Designing a nanobody against a RelE/StbE family toxin

The target is a bacterial addiction module toxin of the RelE/StbE family. The site combines a helical face with a neighbouring strand and nearby loops.

Target sequence: MDKVTKALKALNEYERKVAKLILEKIIRKDFSNLDIKKLKSREDIFRIRKGKIRIIYRIDKKGEVFILTIERRSDKTYKGL

Starting nanobody: QVQLQESGGGLVQAGGSLRVSCAASGRTSDLLGMAWFRQAPGKEREFLAAMFWEVLTLYGDSVRGRFTISRDYAKNSVDLQLDGLRPEDTAVYYCAATPRGRIGTLTSSYDYWGQGTQVTVSS

Folding the sequences together gives this model.
């Protein structure tokens, strides 16, 4: 099972709704009211947080969005991605 | 190496409903997203709905609340339920698929395309 698929299925209904909201905003390039940070290791990789949901994504030169990870925050923070 | 086949199109009266289905065959293990688009004569292809990672659904603004994307595990298909149909919904409905964690509403986001199924809504 794909890593993102597994992560999404592990979220509860509310958390999944939050994740869907974030992903929809990324596609629409609507970054208002989102906590976004570029990861220092890569110019094309970003992190968004909202509530307990954290999403790492990449945007290529054509503007195509690739979702790398989706996770629930649990007071642990992974640096590097 | 992936083939997509749409089915379920037809003629329906305004206010009616129709379900279109998309079956994928070939090397489908890599497919992570499937979407529905439509194209009316003389217009560009319009995004309707997508499902990614079997759980994430996205909808175009023009069809929000009227169309529902779902997966039919018995048929191994991704379906689009079309409710509240209007003559303006008359179009060829296309299934599309992408192999990776790419998400998007543009035709360029999808690598594989079906041949389409005609939906005609009479007034």
């Amino acid at each position: 099972m794909d890593k993102v698929t597994k992560a999404l299925k592990a979220l509860n209904e509310y958390e999944r709704k939050v994740a869907k909201l974030i992903l929809e905003k990324i596609i629409r390039k609507d970054f208002s009211n989102l906590d976004i940070k570029k990861l220092k290791s890569r110019e094309d990789i970003f992190r968004i947080r909202k509530g307990k949901i954290r999403i790492i994504y990449r945007i290529d030169k054509k503007g195509e969005v690739f979702i790398l990870t989706i996770e629930r925050r649990s007071d642990k923070t992974y640096k590097g991605l | 190496q992936v083939q997509l086949q749409e089915s379920g199109g037809g003629l329906v009266q305004a206010g009616g409903s129709l379900r279109v289905s998309c079956a994928a065959s070939g090397r489908t293990s890599d497919l992570l997203g499937m979407a529905w688009f439509r194209q009316a004569p003389g217009k560009e292809r319009e995004f309707l709905a997508a499902m990614f990672w079997e759980v994430l659904t996205l909808y175009g603004d023009s069809v929000r609340g009227r169309f529902t994307i779902s997966r039919d595990y018995a048929k191994n298909s991704v379906d689009l339920q079309l409710d509240g149909l209007r003559p303006e919904d008359t179009a060829v409905y296309y299934c599309a698929a992408t192999p990776r964690g790419r998400i998007g509403t543009l035709t360029s986001s999808y690598d594989y395309w079906g041949q389409g199924t005609q939906v005609t809504v009479s007034s």

Residues are numbered sequentially along each chain, without an antibody numbering scheme. All structures and outcomes here are computed predictions, and none comes from an experiment. Each variant is compared with the baseline, the best design so far, which is initially the starting nanobody.

1. R102N replaces a CDR3 arginine lying against target E64 and F66. The variant ranks about level with the baseline and is not kept. Asparagine still meets F66 and hydrogen-bonds to E64, suggesting that positive charge is dispensable here.

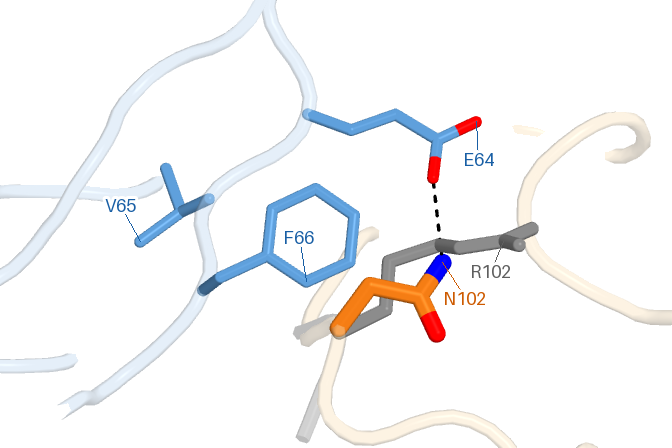
R102N beside target E64, V65 and F66, with the old side chain gray, the new one orange and target residues blue. The close-ups each come from a single predicted structure, whose polar contacts are dashed; the text goes by what most predictions agree on, which may be fewer bonds.

2. I103L alters a CDR3 residue that contacts target L23, I27, V65 and I67 and shares a backbone hydrogen bond with V65. The edit is predicted to be tolerated, leaving the baseline unchanged. Leucine loses the packing with V65 but keeps the rest, probably because it is similarly sized and nonpolar.

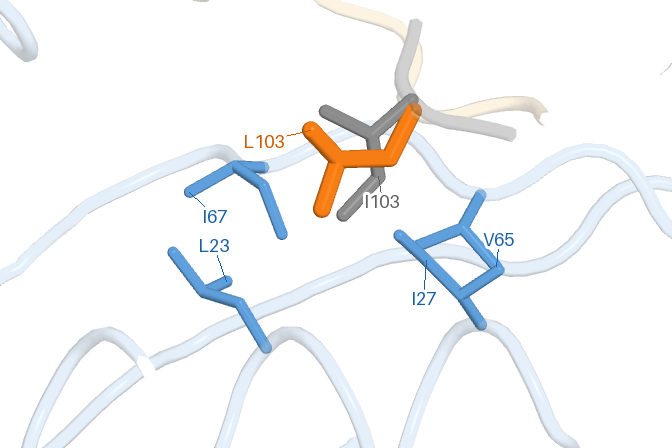
I103L among target L23, I27, V65 and I67.

3. L32S removes a CDR1 leucine touching target D2, while L106R replaces a CDR3 leucine without lasting target contact. This variant ranks far higher and becomes the baseline. Binder S32 has no regular partner, but R106 forms a salt bridge with target E64 and hydrogen-bonds to the backbone of K62 and G63. These bonds plausibly help, although the pairing prevents crediting either edit alone.

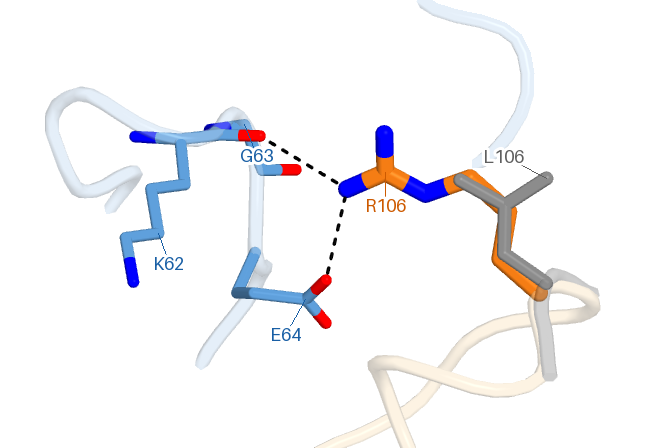
L106R beside target K62, G63 and E64.

4. V55L lengthens a CDR2 side chain resting against target L8 and R16. The edit is predicted to be advantageous and is carried forward. Leucine also reaches target K20, and neighbouring contacts rearrange. Arginine and lysine have long hydrocarbon stems, which a larger nonpolar residue may cover better.

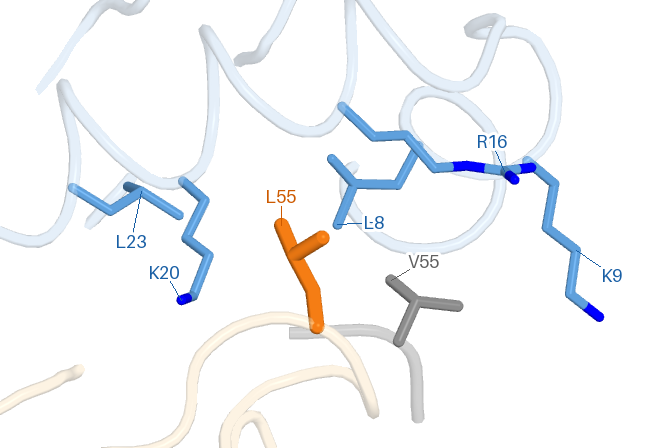
V55L with target L8, K9, R16, K20 and L23.

5. G101M and I103Y enlarge two CDR3 residues. G101 makes a backbone hydrogen bond with target I67, while I103 bonds likewise to V65 and contacts I27, V65 and I67. The pair ranks lower and is dropped. Both bonds survive and methionine reaches target L68, but the pose shifts and binder W53 loses target V4, L8 and L23. Added bulk from either edit could be responsible.

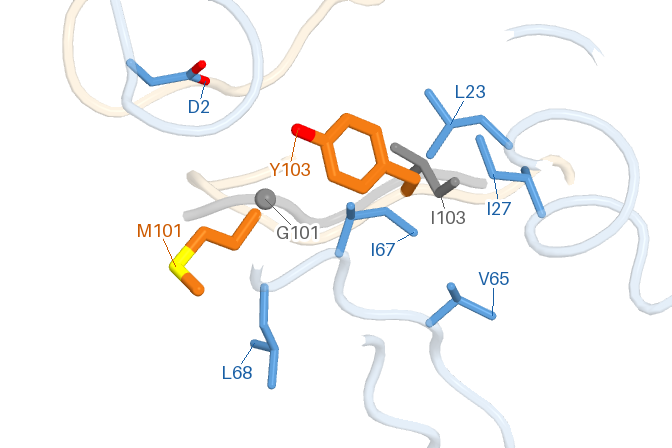
I103Y and G101M with target D2, L23, I27, V65, I67 and L68.

6. G101T changes the glycine bonded to target I67, and S109K replaces a CDR3 serine hydrogen-bonded to target E64. Together they are predicted to be severely damaging. Threonine touches target V4 and lysine merely rests against E64. The backbone bonds to I67 and V65 vanish, as does binder R106's salt bridge, suggesting that one or both edits unseat the loop.

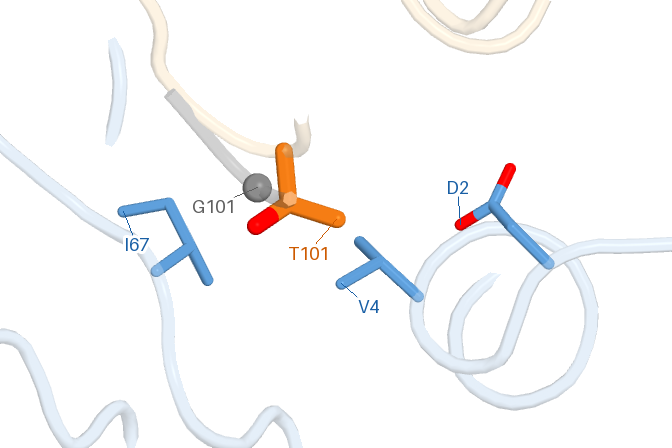
G101T near target D2, V4 and I67.

7. I103L returns, now with R106L. The isoleucine contacts target I27, V65 and I67, and the arginine bonds to K62, G63 and E64. The variant ranks far lower. Binder L103 preserves the isoleucine's contacts, whereas L106 only leans against target K62 and E64. Since I103L was tolerated earlier, the lost polar bonds are the likelier cause.

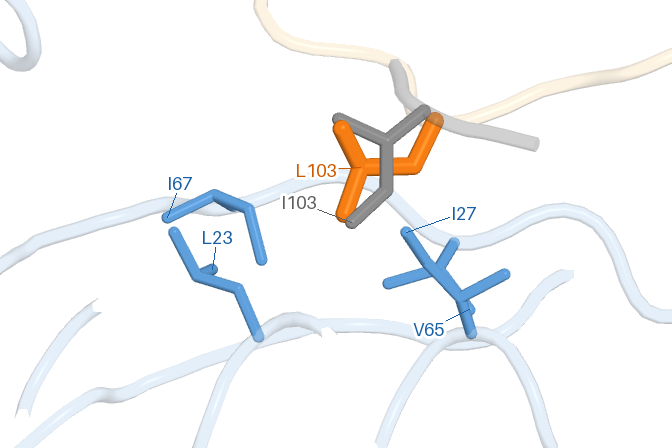
I103L among target L23, I27, V65 and I67.

8. L55G strips away the side chain contacting target L8, R16 and K20. A large drop in rank follows. Glycine only grazes K20, so the likely cost is lost nonpolar coverage of the helical face.

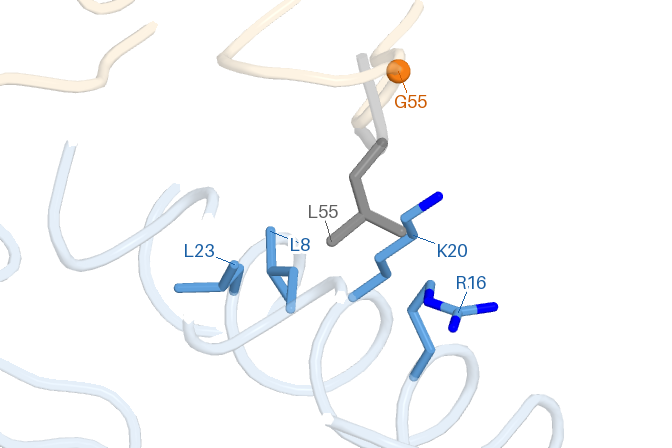
L55G facing target L8, R16, K20 and L23.

9. L55S puts a small polar residue in place of that leucine, beside target L8, R16 and K20. The edit is predicted to be damaging. Serine hydrogen-bonds to K20, but this apparently cannot repay the lost packing.

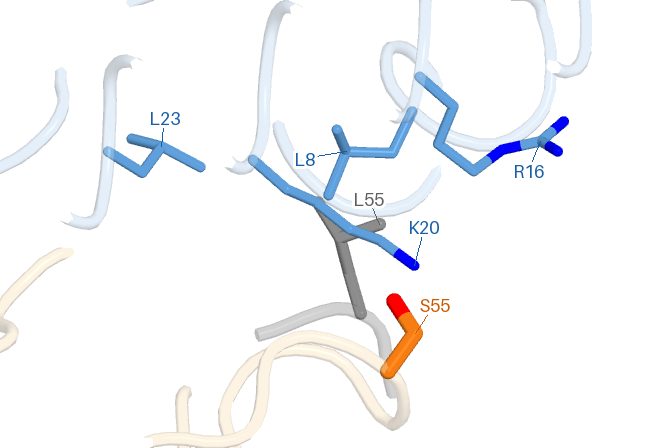
L55S facing target L8, R16, K20 and L23.

10. L56K introduces a charge where a CDR2 leucine meets target K20, L23 and E24. This ranks far below the baseline. No reliable binding arrangement is predicted, so new contacts cannot be assigned. A charge beside L23 and the positive K20 may be unfavourable despite the nearby E24.

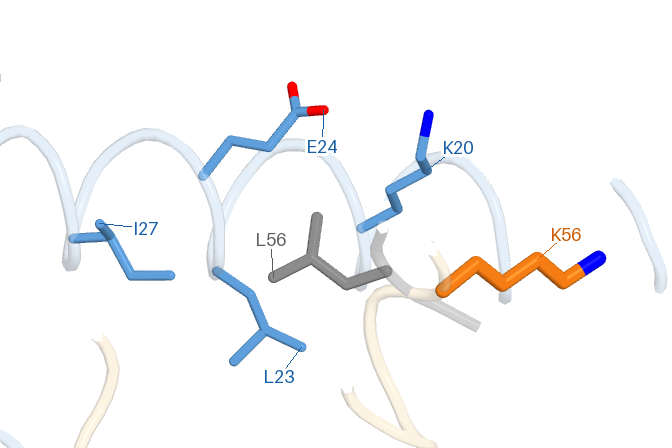
L56K, laid onto the earlier design's pose, with target K20, L23, E24 and I27.

11. R106L alone removes the arginine bonded to target E64 and the backbone of K62 and G63. The predicted damage is large. Leucine scarcely reaches E64 and can offer neither charge nor side-chain hydrogen bonds. This isolates the arginine's value and supports the readings of variants 3 and 7.

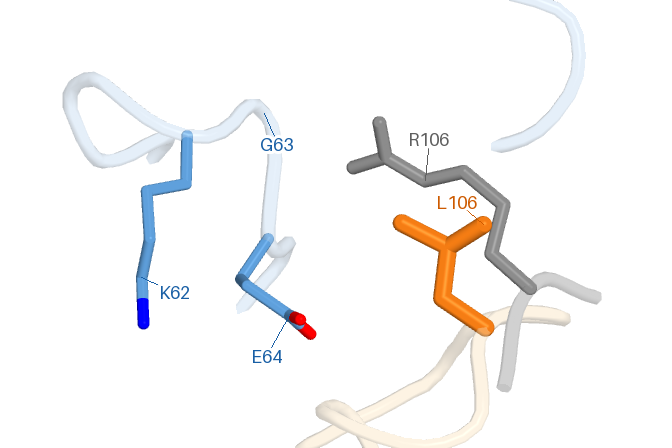
R106L beside target K62, G63 and E64.

12. L58R replaces a CDR2 leucine touching target I27. The variant ranks much lower. Arginine still touches I27, but elsewhere binder R106 loses its salt bridge and I103 its packing with target V65. Repulsion from target R28 is conceivable, though the contacts do not establish a cause.

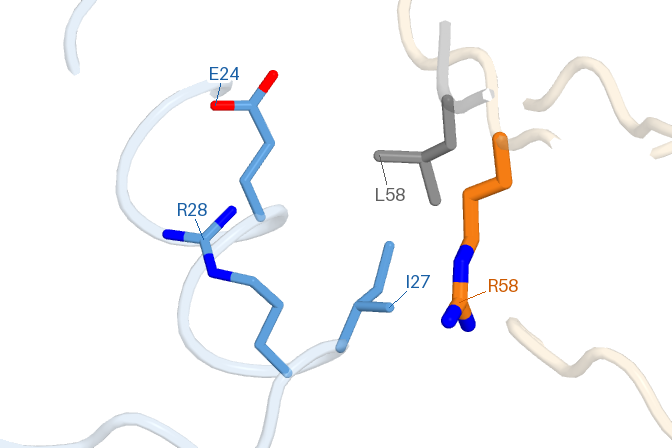
L58R near target E24, I27 and R28.

13. G101M, this time alone, adds a side chain to the glycine bonded to target I67. It ranks lower. The backbone bond persists and methionine gains no lasting contact. The contacts leave the decline unexplained, but the loop may need glycine's compactness or conformational freedom.

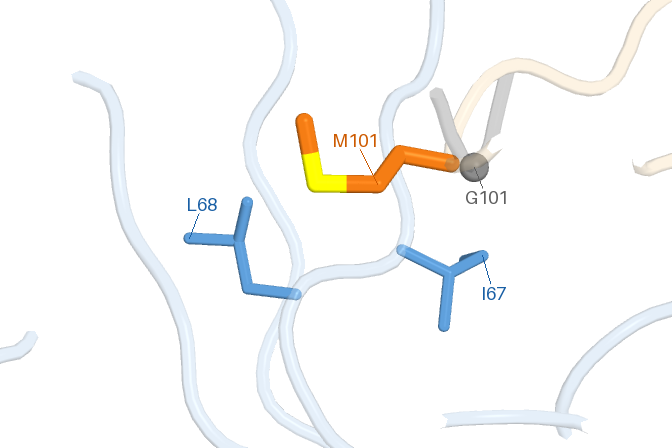
G101M beside target I67 and L68.

14. I103V shortens the side chain lying against target I27, V65 and I67. The rank is essentially unchanged, and isoleucine stays. Valine retains those contacts and the backbone bond to V65, so this patch seems to accept several aliphatic shapes.

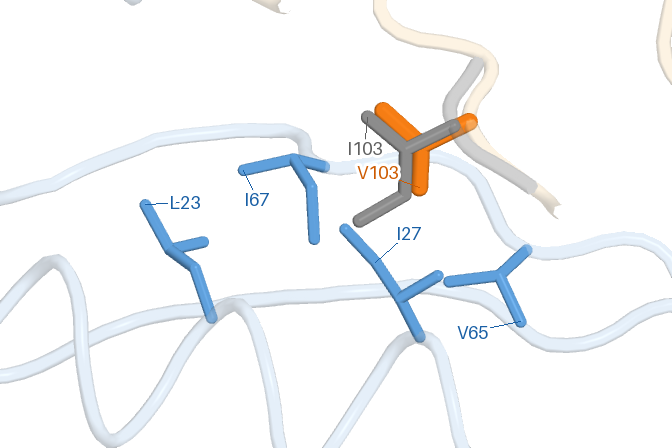
I103V among target L23, I27, V65 and I67.

15. R102G removes the side chain resting on target F66. The edit is predicted to be strongly damaging. Glycine only brushes target E64, V65 and F66, and binder S108 loses its hydrogen bond to E64. Because asparagine was tolerated on the starting design, the need is probably for a side chain that covers F66 or steadies the loop.

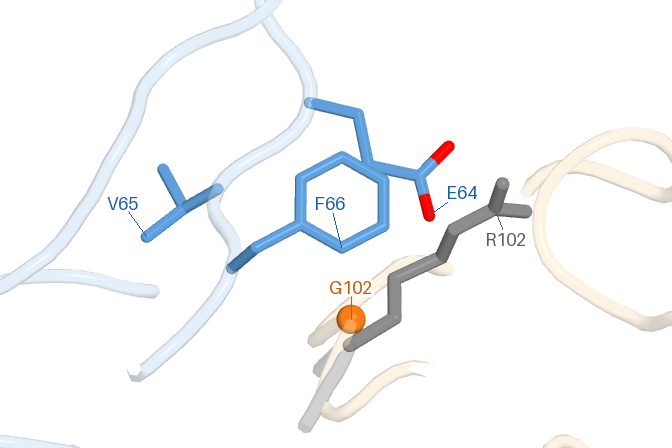
R102G beside target E64, V65 and F66.

16. T57R replaces a CDR2 threonine in marginal contact with target E24. The edit is predicted to be tolerated, without advantage, and is not adopted. Arginine finds no lasting partner, presumably because this position lies at the margin of the interface.

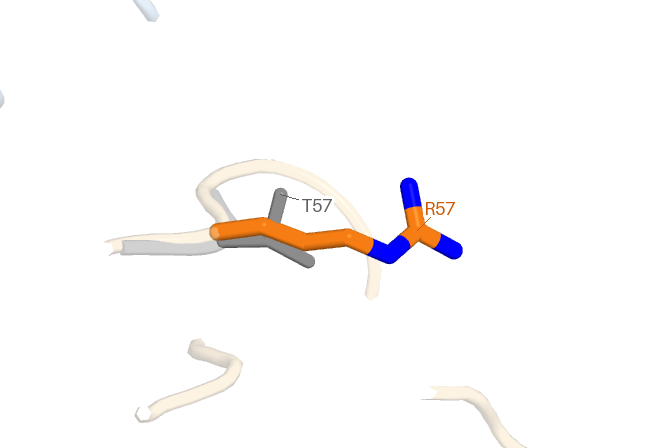
T57R, with no target residue near enough to draw.

17. G101S places a small side chain on the glycine whose backbone bonds to target I67. The variant ranks below the baseline. Serine keeps that bond, adds another to the I67 backbone and lies against that residue. Extra contacts thus need not help, and a backbone preference for glycine would fit both this result and the methionine one.

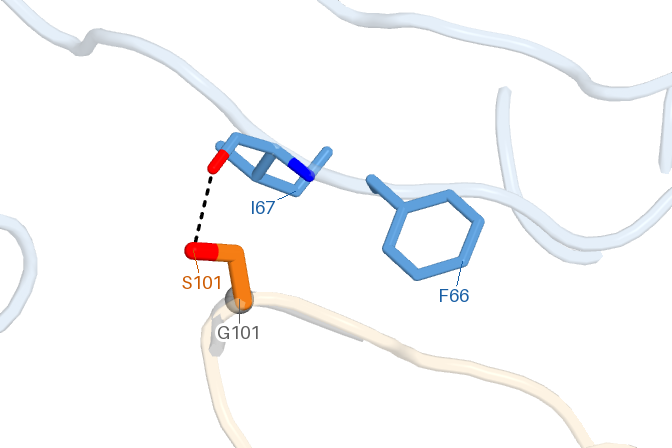
G101S beside target F66 and I67.

18. W53F shrinks a CDR2 aromatic residue contacting target V4, L8, L23 and I67. It ranks higher and becomes the baseline. Phenylalanine keeps those partners and adds T5. Binder E54 gains a salt bridge with target K9, and binder L55 a backbone hydrogen bond to K20. The smaller ring may let CDR2 settle more snugly.

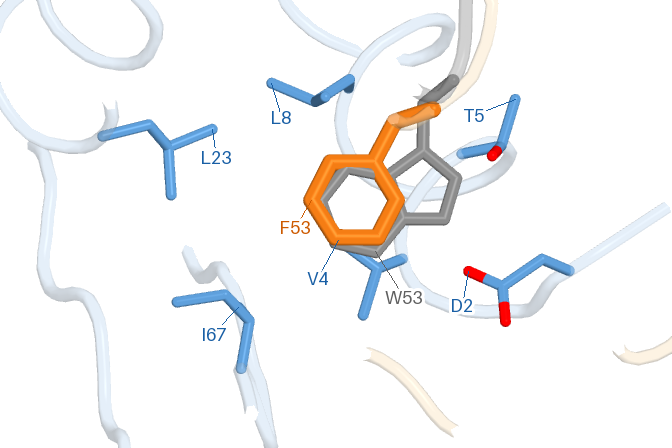
W53F with target D2, V4, T5, L8, L23 and I67.

The best design overall carries L32S, W53F, V55L and L106R. It ranks far higher than the start, and its interface is predicted with confidence.

Final nanobody: QVQLQESGGGLVQAGGSLRVSCAASGRTSDLSGMAWFRQAPGKEREFLAAMFFELLTLYGDSVRGRFTISRDYAKNSVDLQLDGLRPEDTAVYYCAATPRGRIGTRTSSYDYWGQGTQVTVSS

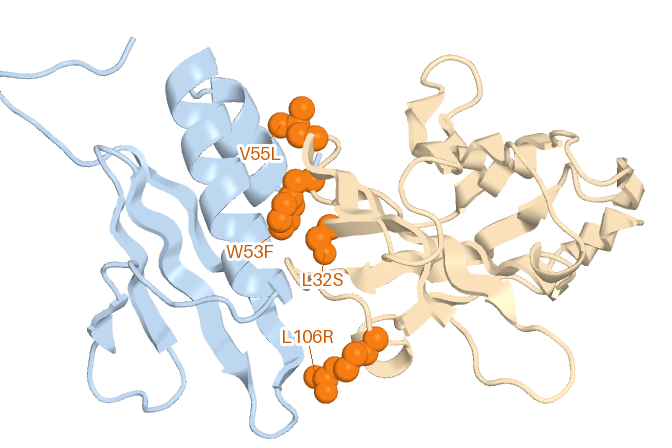
The final complex, with the target pale blue, the binder pale orange and side chains that differ from the start as orange spheres.

On the target's helical face, the predictions favor nonpolar side chains from CDR2. Phenylalanine at binder position 53 suits the patch of target V4, L8, L23 and I67, and leucine at 55 covers target L8, R16 and K20. Leucines at binder 56 and 58 meet target L23 and I27, respectively, while binder E54 pairs with target K9.

Along the target's strand, the predictions favor backbone hydrogen bonds from a glycine at binder 101 and an aliphatic residue at 103, with a side chain at 102 to cover target F66. Arginine at binder 106 engages target E64 and the adjacent backbone, accompanied by hydrogen bonds to E64 from binder S108 and S109. The binder edits to avoid, on these predictions, are shrinking 55, placing positive charge at 56 or 58, adding a side chain at 101, removing the one at 102 and exchanging R106 for leucine.